Engineer: The target is a polyketide cyclase from Gammaproteobacteria.

Target sequence: MKKILILSSLFTSLIFTTITAHATEPSIETSKVTSAKSEAIDKVSAQNKRIVTDFYEGVFLKHKVKEYADRYIGQQYIQHNPNVPDGKAPFVNFFTEKFQKNPQAKNEIKRAIAEGNLVVLHVHSTENEKDRGRAIVDIFRVENGKIVEHWDVIQNIPEQSKNTNTMF

Starting nanobody, numbered sequentially along the chain: QVQLVESGGGMVQPGGSLRLSCAASGFTSFGGSMSWVRRAPGKGPEWVSTIDLYYGTTDYADSVKGRFTISRDNAKNTLYLQMNSLKPEDTALYYCAKSETNSTTNFDYWGQGTQVTVSS

Backbone model:
Amino acid sequence: MKKILILSSLFTSLIFTTITAHATEPSIETSKVTSAKSEAIDKVSAQNKRIVTDFYEGVFLKHKVKEYADRYIGQQYIQHNPNVPDGKAPFVNFFTEKFQKNPQAKNEIKRAIAEGNLVVLHVHSTENEKDRGRAIVDIFRVENGKIVEHWDVIQNIPEQSKNTNTMF
Amino acid sequence: QVQLVESGGGMVQPGGSLRLSCAASGFTSFGGSMSWVRRAPGKGPEWVSTIDLYYGTTDYADSVKGRFTISRDNAKNTLYLQMNSLKPEDTALYYCAKSETNSTTNFDYWGQGTQVTVSS
């Protein structure tokens, strides 16, 4: 009778150990892979956000157009603004001339969001201190540490608003 | 040398339409803005509409909103003002103007103007 009770305790221990070990391993392995992939995307996103932010401030706040365009714009610069040609040279020529003639012009980043190779900037653009300006969304694609593609969406800031919040 | 030459003015009855053109030459910049400004008899200049040459955004005086449309043909380097539902109050000399700084009150270059007369 006492030997049969020891066998019952061993069966309970084996069942508990086998069931617990088998149930948890696939979930942990899947969770680690998902977590590692998420962290890799976050690192790329953070790197690309720094690239685009440094470029943007160098051009639109410091007015160092050629210097920052040469540093950050790639061999390709695909332009989706229908008023602007593709390429680095049209970008450099336009903004160099603009800031020579309008040294008070600036584009101020209000928010920056990045996911992988895409960086989105929410921007307040003004020509001078008296200008209400424009709300701009600038979108950039980064490839191998270089800016290679651009889109924008622009809205004029109206004189009146139905709310008491700014557009930023 | 920047030159701006307006055309398309004329006489029209109230409720009619006209399209003004401004042929632009002599500038190599994509920068700043182009505007229509009008001068009614016995009055000072009144800003009518502006188009930004980089962003393509447009703006209008309250008196013309919904009736007038500014546009540009980049290939022809030509500015347009489509004027619909014209009123006697729209009678004026209409100027094409260019600003290097996107101003609506300070213009670097002016055309000679084209006359629009709205009368019965």
């Amino acid at each position: 009778m006492k030997k049969i009770l020891i066998l019952s305790s061993l069966f309970t221990s084996l069942i508990f150990t086998t069931i617990t070990a088998h149930a948890t391993e696939p979930s942990i392995e899947t969770s680690k892979v998902t977590s590692a992939k998420s962290e890799a995307i976050d690192k790329v996103s953070a790197q690309n956000k720094r690239i685009v932010t440094d470029f943007y401030e160098g051009v639109f706040l410091k007015h160092k157009v050629k210097e920052y365009a040469d540093r950050y714009i790639g061999q390709q610069y695909i332009q989706h603004n229908p008023n602007v040609p593709d390429g680095k040279a049209p970008f450099v020529n336009f903004f160099t001339e603009k800031f020579q003639k309008n040294p008070q012009a600036k584009n101020e980043i209000k928010r920056a969001i990045a996911e992988g190779n895409l960086v989105v900037l929410h921007v307040h653009s003004t020509e001078n201190e008296k200008d209400r300006g424009r709300a701009i969304v600038d979108i950039f694609r980064v490839e191998n540490g270089k800016i290679v593609e651009h889109w924008d969406v622009i809205q004029n800031i109206p004189e009146q608003s139905k709310n008491t919040n700014t557009m930023f | 040398q920047v030159q701006l030459v307006e055309s398309g003015g004329g006489m029209v009855q109230p409720g009619g339409s006209l399209r003004l053109s401004c042929a632009a030459s002599g500038f190599t910049s994509f920068g700043g803005s182009m505007s229509w400004v009008r001068r009614a008899p016995g009055k000072g200049p009144e800003w009518v509409s502006t188009i930004d040459l980089y962003y393509g955004t447009t703006d209008y005086a309250d008196s013309v909103k919904g009736r007038f449309t500014i546009s540009r043909d980049n290939a022809k380097n030509t500015l347009y003002l489509q004027m619909n539902s014209l009123k006697p109050e729209d009678t004026a000399l209409y100027y094409c103007a260019k600003s290097e700084t996107n101003s609506t009150t300070n213009f670097d270059y002016w055309g000679q103007g084209t006359q629009v007369t709205v009368s019965s």

Analyst: All structures and outcomes here are computed predictions, with no experimental check.

Engineer: Does Tyr55Phe+Glu100Asp+Thr101Gly make this binder stickier in the predictions?

Analyst: No, it is predicted to be far less sticky. In the starting binder, Tyr55 rests against the target's Arg134, Ile136 and Ile154, while Glu100 and Thr101 meet the target's Lys101 and Asn102. The variant drops a hydroxyl and trims two side chains, but it has no reliable placement, so contacts cannot explain the loss.

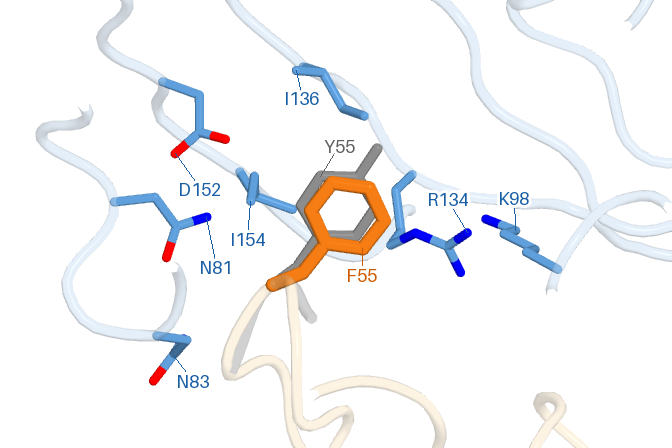
Tyr55Phe is shown near target Arg134, Ile136 and Ile154, with the old side chain gray, the new one orange and target residues blue. In every panel, a dashed line is a polar contact in that particular model; only those that persist from model to model count as bonds in the text.

Engineer: What is the net effect of Tyr54Ile+Tyr55Ile+Asn102Ile?

Analyst: A large net loss in predicted binding. The mutations remove both neighboring CDR2 rings, including Tyr54 against target Val84, Phe94 and Phe95, and replace the binder's polar Asn102 beside target Glu127. Where this design would sit is uncertain, and no single mutation can be blamed.

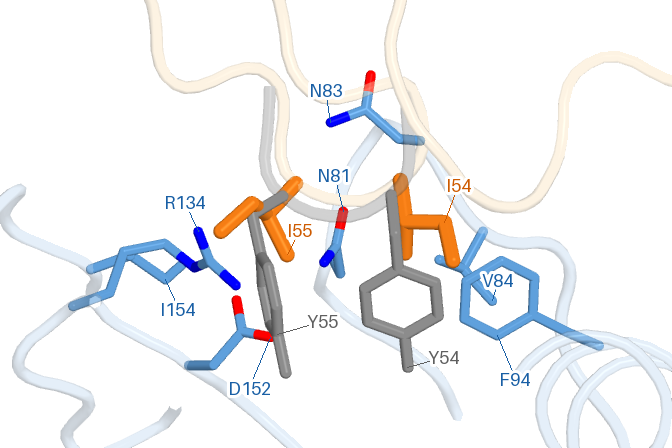
Tyr54Ile+Tyr55Ile is overlaid on the parent's pose, near target Val84, Phe94, Arg134 and Ile154.

Engineer: Does Asp52Phe+Gly56Ser+Thr57Leu retain, exceed or fall short of the parent sequence's predicted binding?

Analyst: It falls far short. In the parent, Asp52 and Gly56 only graze target Arg134 and Asn83, and Thr57 lies against target Ile154. Every replacement adds bulk, so crowding is possible, but there is no dependable pose to confirm it.

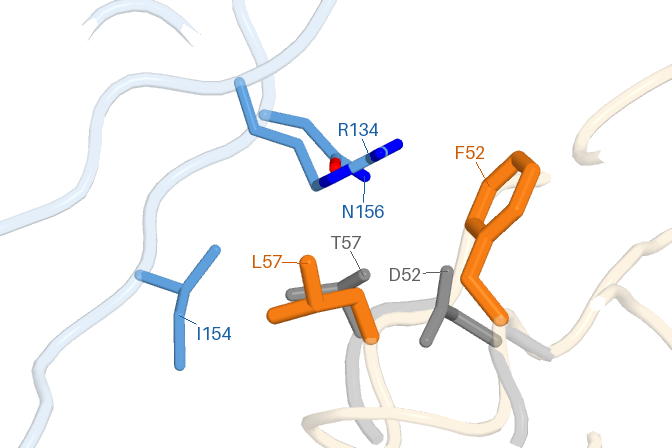
Asp52Phe+Thr57Leu is overlaid on the parent's pose, beside target Arg134, Ile154 and Asn156.

Engineer: Could Tyr54Ile alone boost binding?

Analyst: No, predicted binding stays about level, so the parent sequence is unchanged. Isoleucine loses target Phe95 but still touches Val84 and Phe94, and its backbone keeps the hydrogen bonds to target Asn81 and Asn83. The ring seems dispensable, which suggests that the earlier loss involved Tyr55Ile, Asn102Ile or the combination.

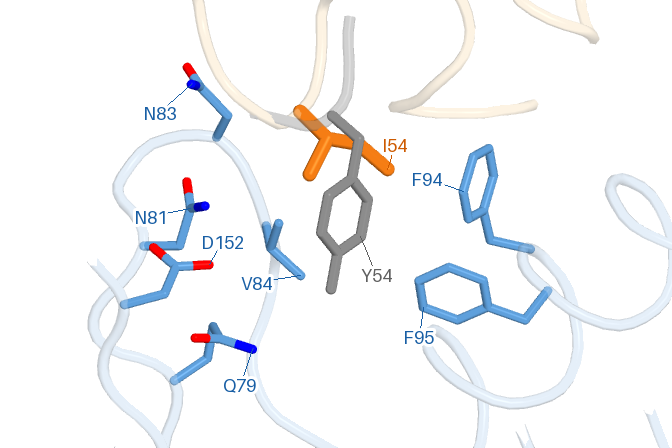
Tyr54Ile is shown with target Asn81, Asn83, Val84, Phe94 and Phe95.

Engineer: Quick question: does Gly31Leu make it bind better?

Analyst: Yes, predicted binding goes up, and this becomes the parent sequence. Glycine in CDR1 hardly reaches target Phe94, whereas leucine lies against Phe94, Glu97, Lys98 and Lys101 on a target helix. It probably helps by covering the ring and the nonpolar stems of those charged side chains. Binder Asp52 also gains a salt bridge to target Arg134.

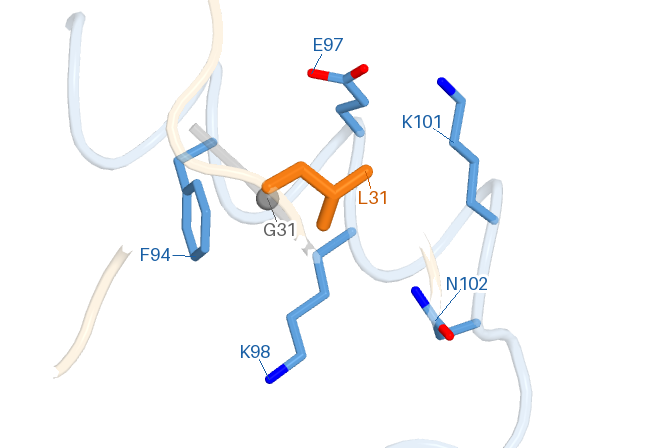
Gly31Leu is shown with target Phe94, Glu97, Lys98 and Lys101.

Engineer: Does Leu31Phe make it stickier?

Analyst: No, it is modelled as less sticky, so leucine stays. Phenylalanine keeps target Glu97 and Lys101 but loses Phe94 and Lys98. A flat, rigid ring may fit the helix surface less well than a branched chain.

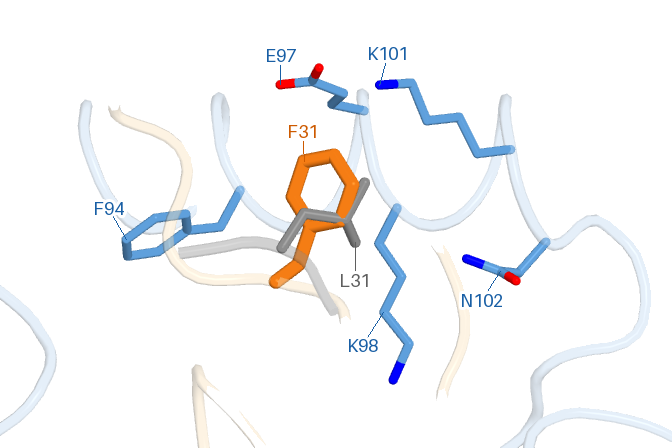
Leu31Phe appears beside target Phe94, Glu97, Lys98 and Lys101.

Engineer: What is the net effect of Thr101Ser?

Analyst: Essentially none on predicted binding, and threonine stays. Removing the methyl group leaves only a glancing contact with target Asn102, so that packing seems to contribute little.

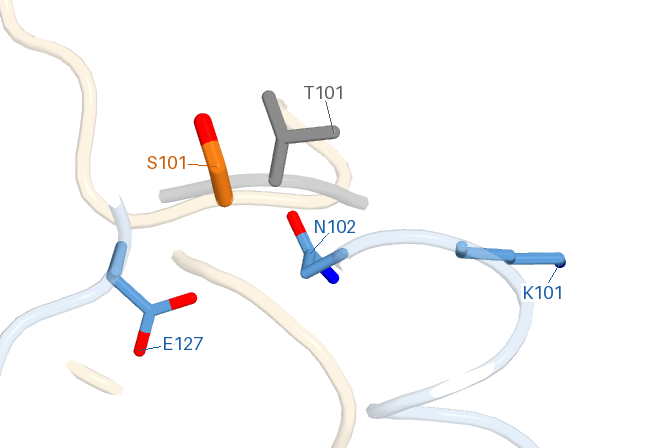
Thr101Ser is shown with target Lys101, Asn102 and Glu127.

Engineer: Does Phe30Leu retain, exceed or fall short of the parent sequence's binding?

Analyst: It exceeds it in the predictions and is carried forward with Leu31. Phe30 touches target Pro85 and Phe94, while leucine keeps only Phe94. Elsewhere, binder Asp52 now packs against target Arg134. The smaller side chain may let the loops settle better, though its own contacts do not explain the gain.

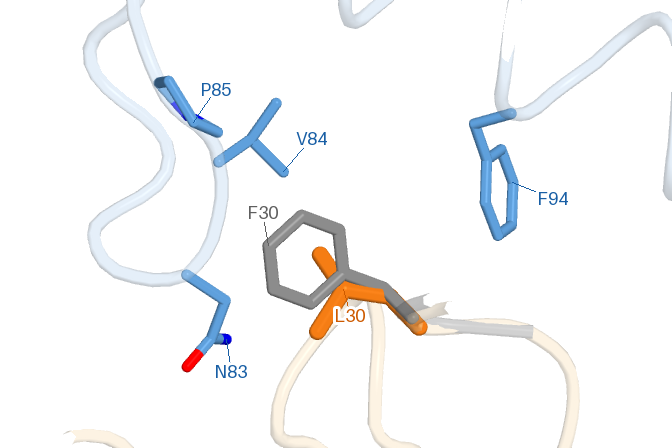
Phe30Leu is shown with target Asn83, Val84, Pro85 and Phe94.

Engineer: Could Tyr54Met+Glu100Gln+Thr101Leu boost binding?

Analyst: No, it is expected to reduce binding sharply. Met54 keeps the hydrophobic contacts but loses the backbone hydrogen bond to target Asn81. Neutral Gln100 gives up the salt bridge that the parent's Glu100 makes with target Lys101. Leu101 gains packing against target Asn102, while binder Asp52 loses its packing against Arg134. The lost polar bonds are plausible causes, but neither is isolated.

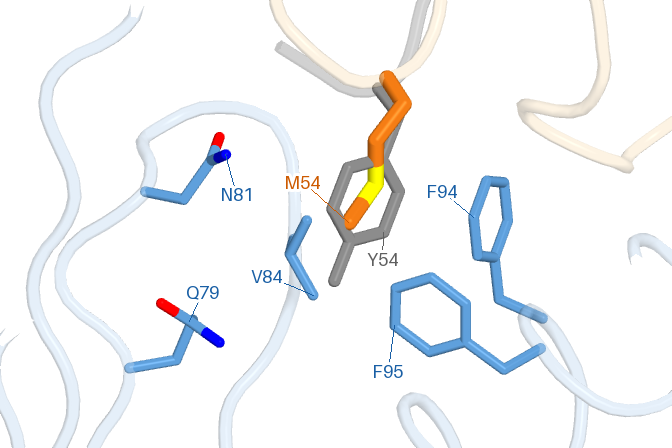
Tyr54Met is shown with target Asn81, Val84, Phe94 and Phe95.

Engineer: Does Leu31Trp+Tyr54Ile+Asp59Asn bind the target better?

Analyst: No, predicted binding is far worse, with no trustworthy pose. Tyr54Ile is tolerated alone in the starting binder, and Asp59 only brushes target Asn156. That makes bulky tryptophan, replacing leucine against the target helix, a reasonable but unproven suspect.

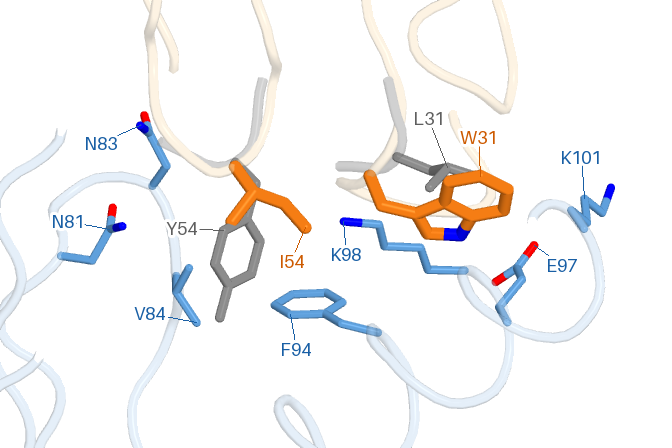
Leu31Trp+Tyr54Ile is shown with target Val84, Phe94, Glu97, Lys98 and Lys101.

Engineer: Does Thr101Ile make the binder stickier?

Analyst: No, it is predicted to be about equally sticky and is not kept. Threonine scarcely reaches target Asn102, while isoleucine lies against both it and Glu127. Binder Asp52 meanwhile stops packing against target Arg134, which may offset the added contact.

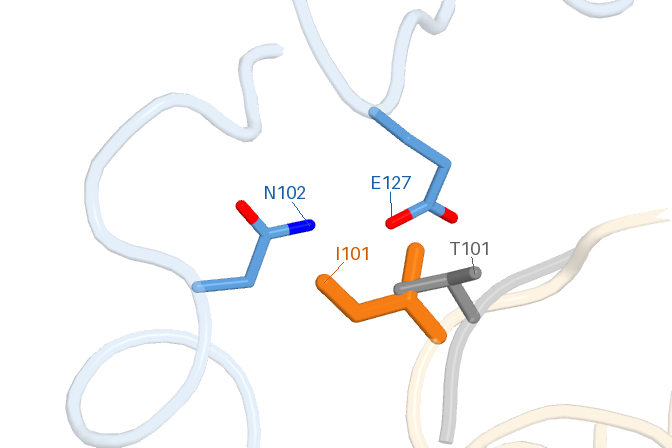
Thr101Ile is shown with target Asn102 and Glu127.

Engineer: What is the net effect of Leu31Phe now that the parent sequence carries Leu30?

Analyst: A large net loss in computed binding. This time the ring keeps target Phe94, Lys98 and Lys101 but loses Glu97, and binder Leu30 picks up target Val84. Phenylalanine loses different contacts in the two backgrounds and does worse in both, suggesting a problem of shape.

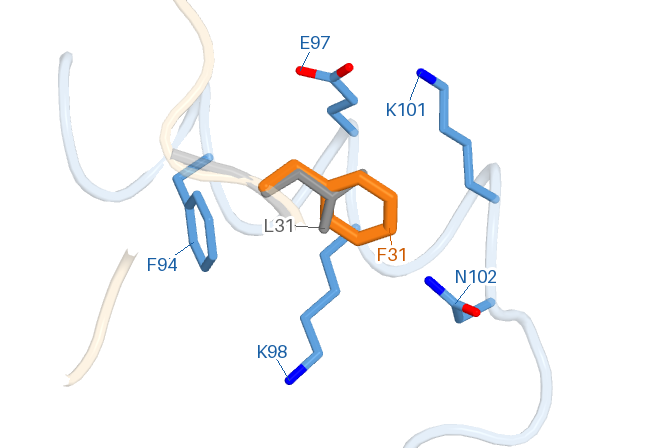
Leu31Phe is drawn with target Phe94, Glu97, Lys98 and Lys101.

Engineer: Does Leu31Phe+Glu100Asp+Thr101Gly retain, exceed or fall short of the parent's binding?

Analyst: It is predicted to fall short. Phe31 touches the same helix residues as leucine here, but Asp100 and Gly101 make no lasting contact, so the salt bridge to target Lys101 is gone. Aspartate may be too short to reach. Still, Leu31Phe alone does even worse, so the CDR3 mutations cannot be assigned the loss.

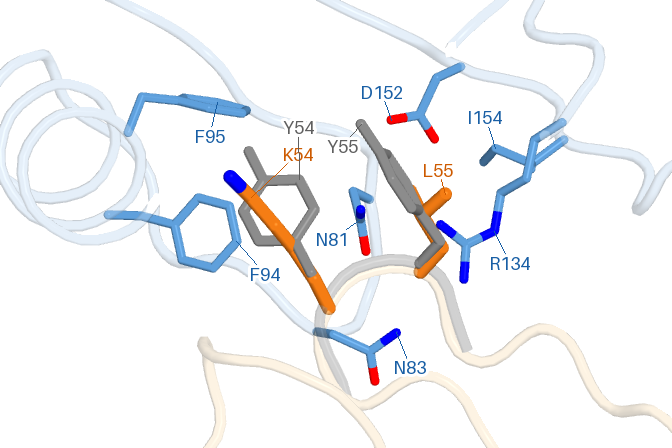
Tyr54Lys+Tyr55Leu is overlaid on the parent's pose, near target Phe94, Phe95, Arg134 and Ile154.

Engineer: Going back to the design just before that one, could Tyr54Lys+Tyr55Leu+Thr101Gln boost binding over the same parent sequence?

Analyst: No, it is expected to reduce binding greatly, and its pose is unresolved. Lysine brings charge to a position facing target Val84, Phe94 and Phe95, leucine replaces the ring against target Arg134, Ile136 and Ile154, and glutamine replaces a marginal contact. Either CDR2 mutation could be costly. Leu31Phe+Glu100Asp+Thr101Gly, which leaves CDR2 intact, loses less.

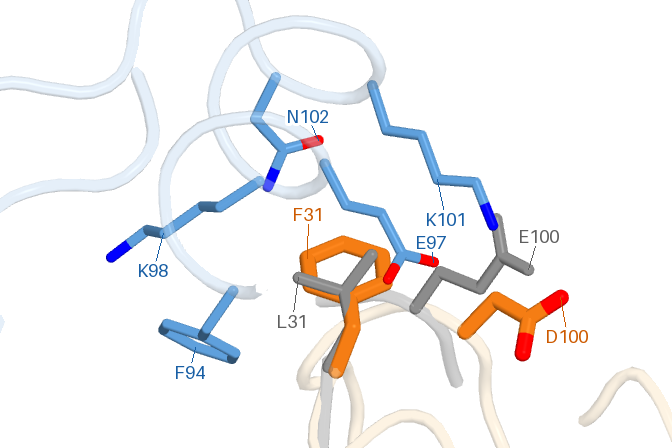
Leu31Phe+Glu100Asp is shown with target Phe94, Glu97, Lys98 and Lys101.

Engineer: Quick question: does Leu31Val bind better?

Analyst: No, predicted binding stays about the same, and leucine remains. Valine no longer reaches target Lys101 but keeps Phe94, Glu97 and Lys98, so a smaller branched hydrophobic side chain appears sufficient.

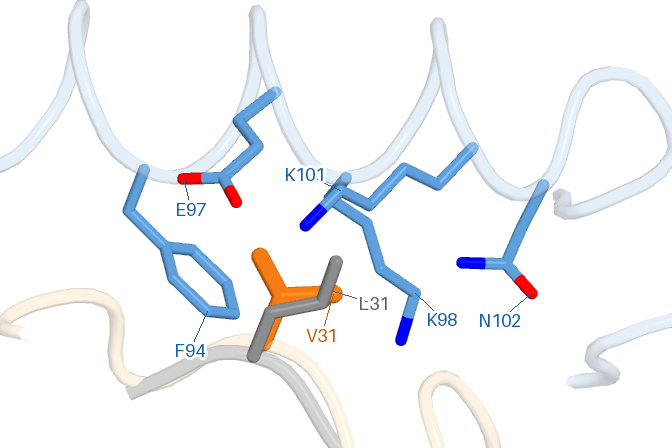
Leu31Val is shown with target Phe94, Glu97, Lys98 and Lys101.

Engineer: Does Leu31His make it stickier?

Analyst: No, it is modelled as far less sticky. Histidine touches the same target residues as valine and adds a hydrogen bond to Glu97, but binder Ser29 loses its own bond to that glutamate. Binder Leu30 gains target Val84. A polar ring seems a poor substitute for aliphatic packing here.

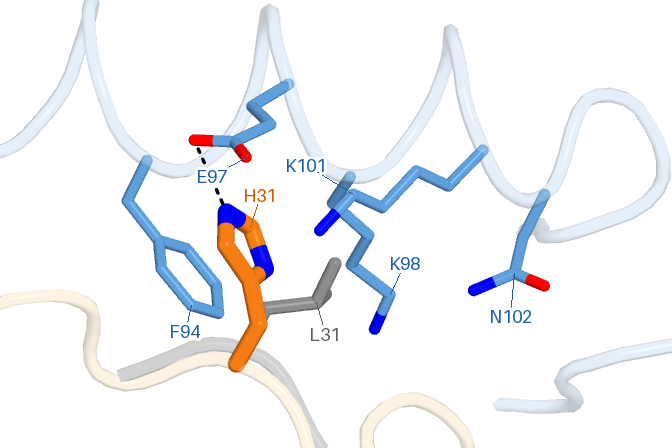
Leu31His is shown with target Phe94, Glu97, Lys98 and Lys101.

Engineer: What is the net effect of Asp52Leu+Thr101Ile+Phe107Tyr?

Analyst: A net gain in predicted binding, and all three are kept. Leu52 lies against target Arg134 without aspartate's salt bridge, and binder Tyr55 loses contact with that arginine. Ile101 meets target Asn102 and Glu127, and the binder's own Asn102 gains packing and a backbone hydrogen bond with Glu127. Binder position 107 has no persistent contact before or after. Thr101Ile alone is neutral, so the gain seems to need at least one of the other mutations.

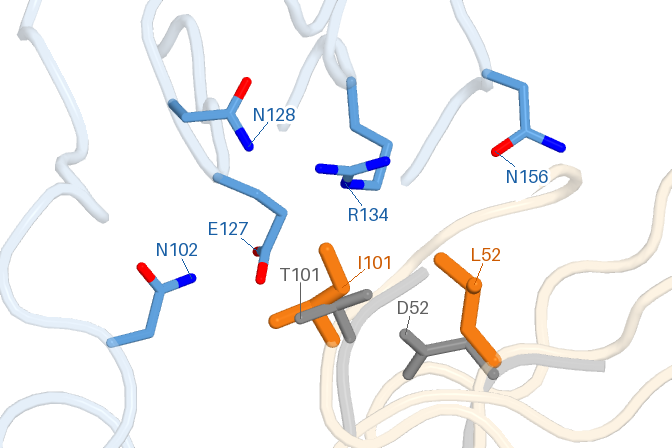
Asp52Leu+Thr101Ile is shown with target Asn102, Glu127 and Arg134.

Engineer: Which design is best overall?

Analyst: Phe30Leu+Gly31Leu+Asp52Leu+Thr101Ile+Phe107Tyr, which has a confidently modelled interface and is predicted to bind far better than the start.

Its sequence is: QVQLVESGGGMVQPGGSLRLSCAASGFTSLLGSMSWVRRAPGKGPEWVSTILLYYGTTDYADSVKGRFTISRDNAKNTLYLQMNSLKPEDTALYYCAKSEINSTTNYDYWGQGTQVTVSS

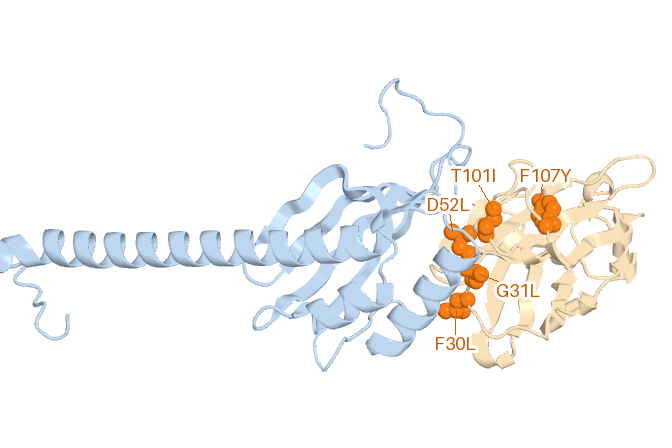
The whole final complex shows the target in pale blue, the binder in pale orange and side chains that differ from the start as orange spheres.

Engineer: What does this target want from a binder?

Analyst: The predictions favor aliphatic side chains in CDR1: leucine over phenylalanine at position 30, beside target Phe94, and leucine or valine at 31, against the helix from Phe94 to Lys101. Single mutations support both choices.

In CDR2, they favor tyrosine or isoleucine at 54, covering target Val84 and Phe94 while the backbone bonds to Asn81 and Asn83. Binder Tyr55 covers target Ile136 and Ile154, and every design replacing it does far worse, though always with other mutations. Leu52 against target Arg134 and Ile101 against target Asn102 and Glu127 are favored only as a set with Tyr107.

The best design also has polar links from binder Glu100 to target Lys101, Ser29 to Glu97, Thr58 to Asn156 and framework Asn74 to Asn83, whose separate contributions are unknown.

The predictions argue most clearly against glycine or rings at binder position 31, and more tentatively against charge at 54, losing the Glu100 salt bridge, or enlarging several CDR2 residues at once.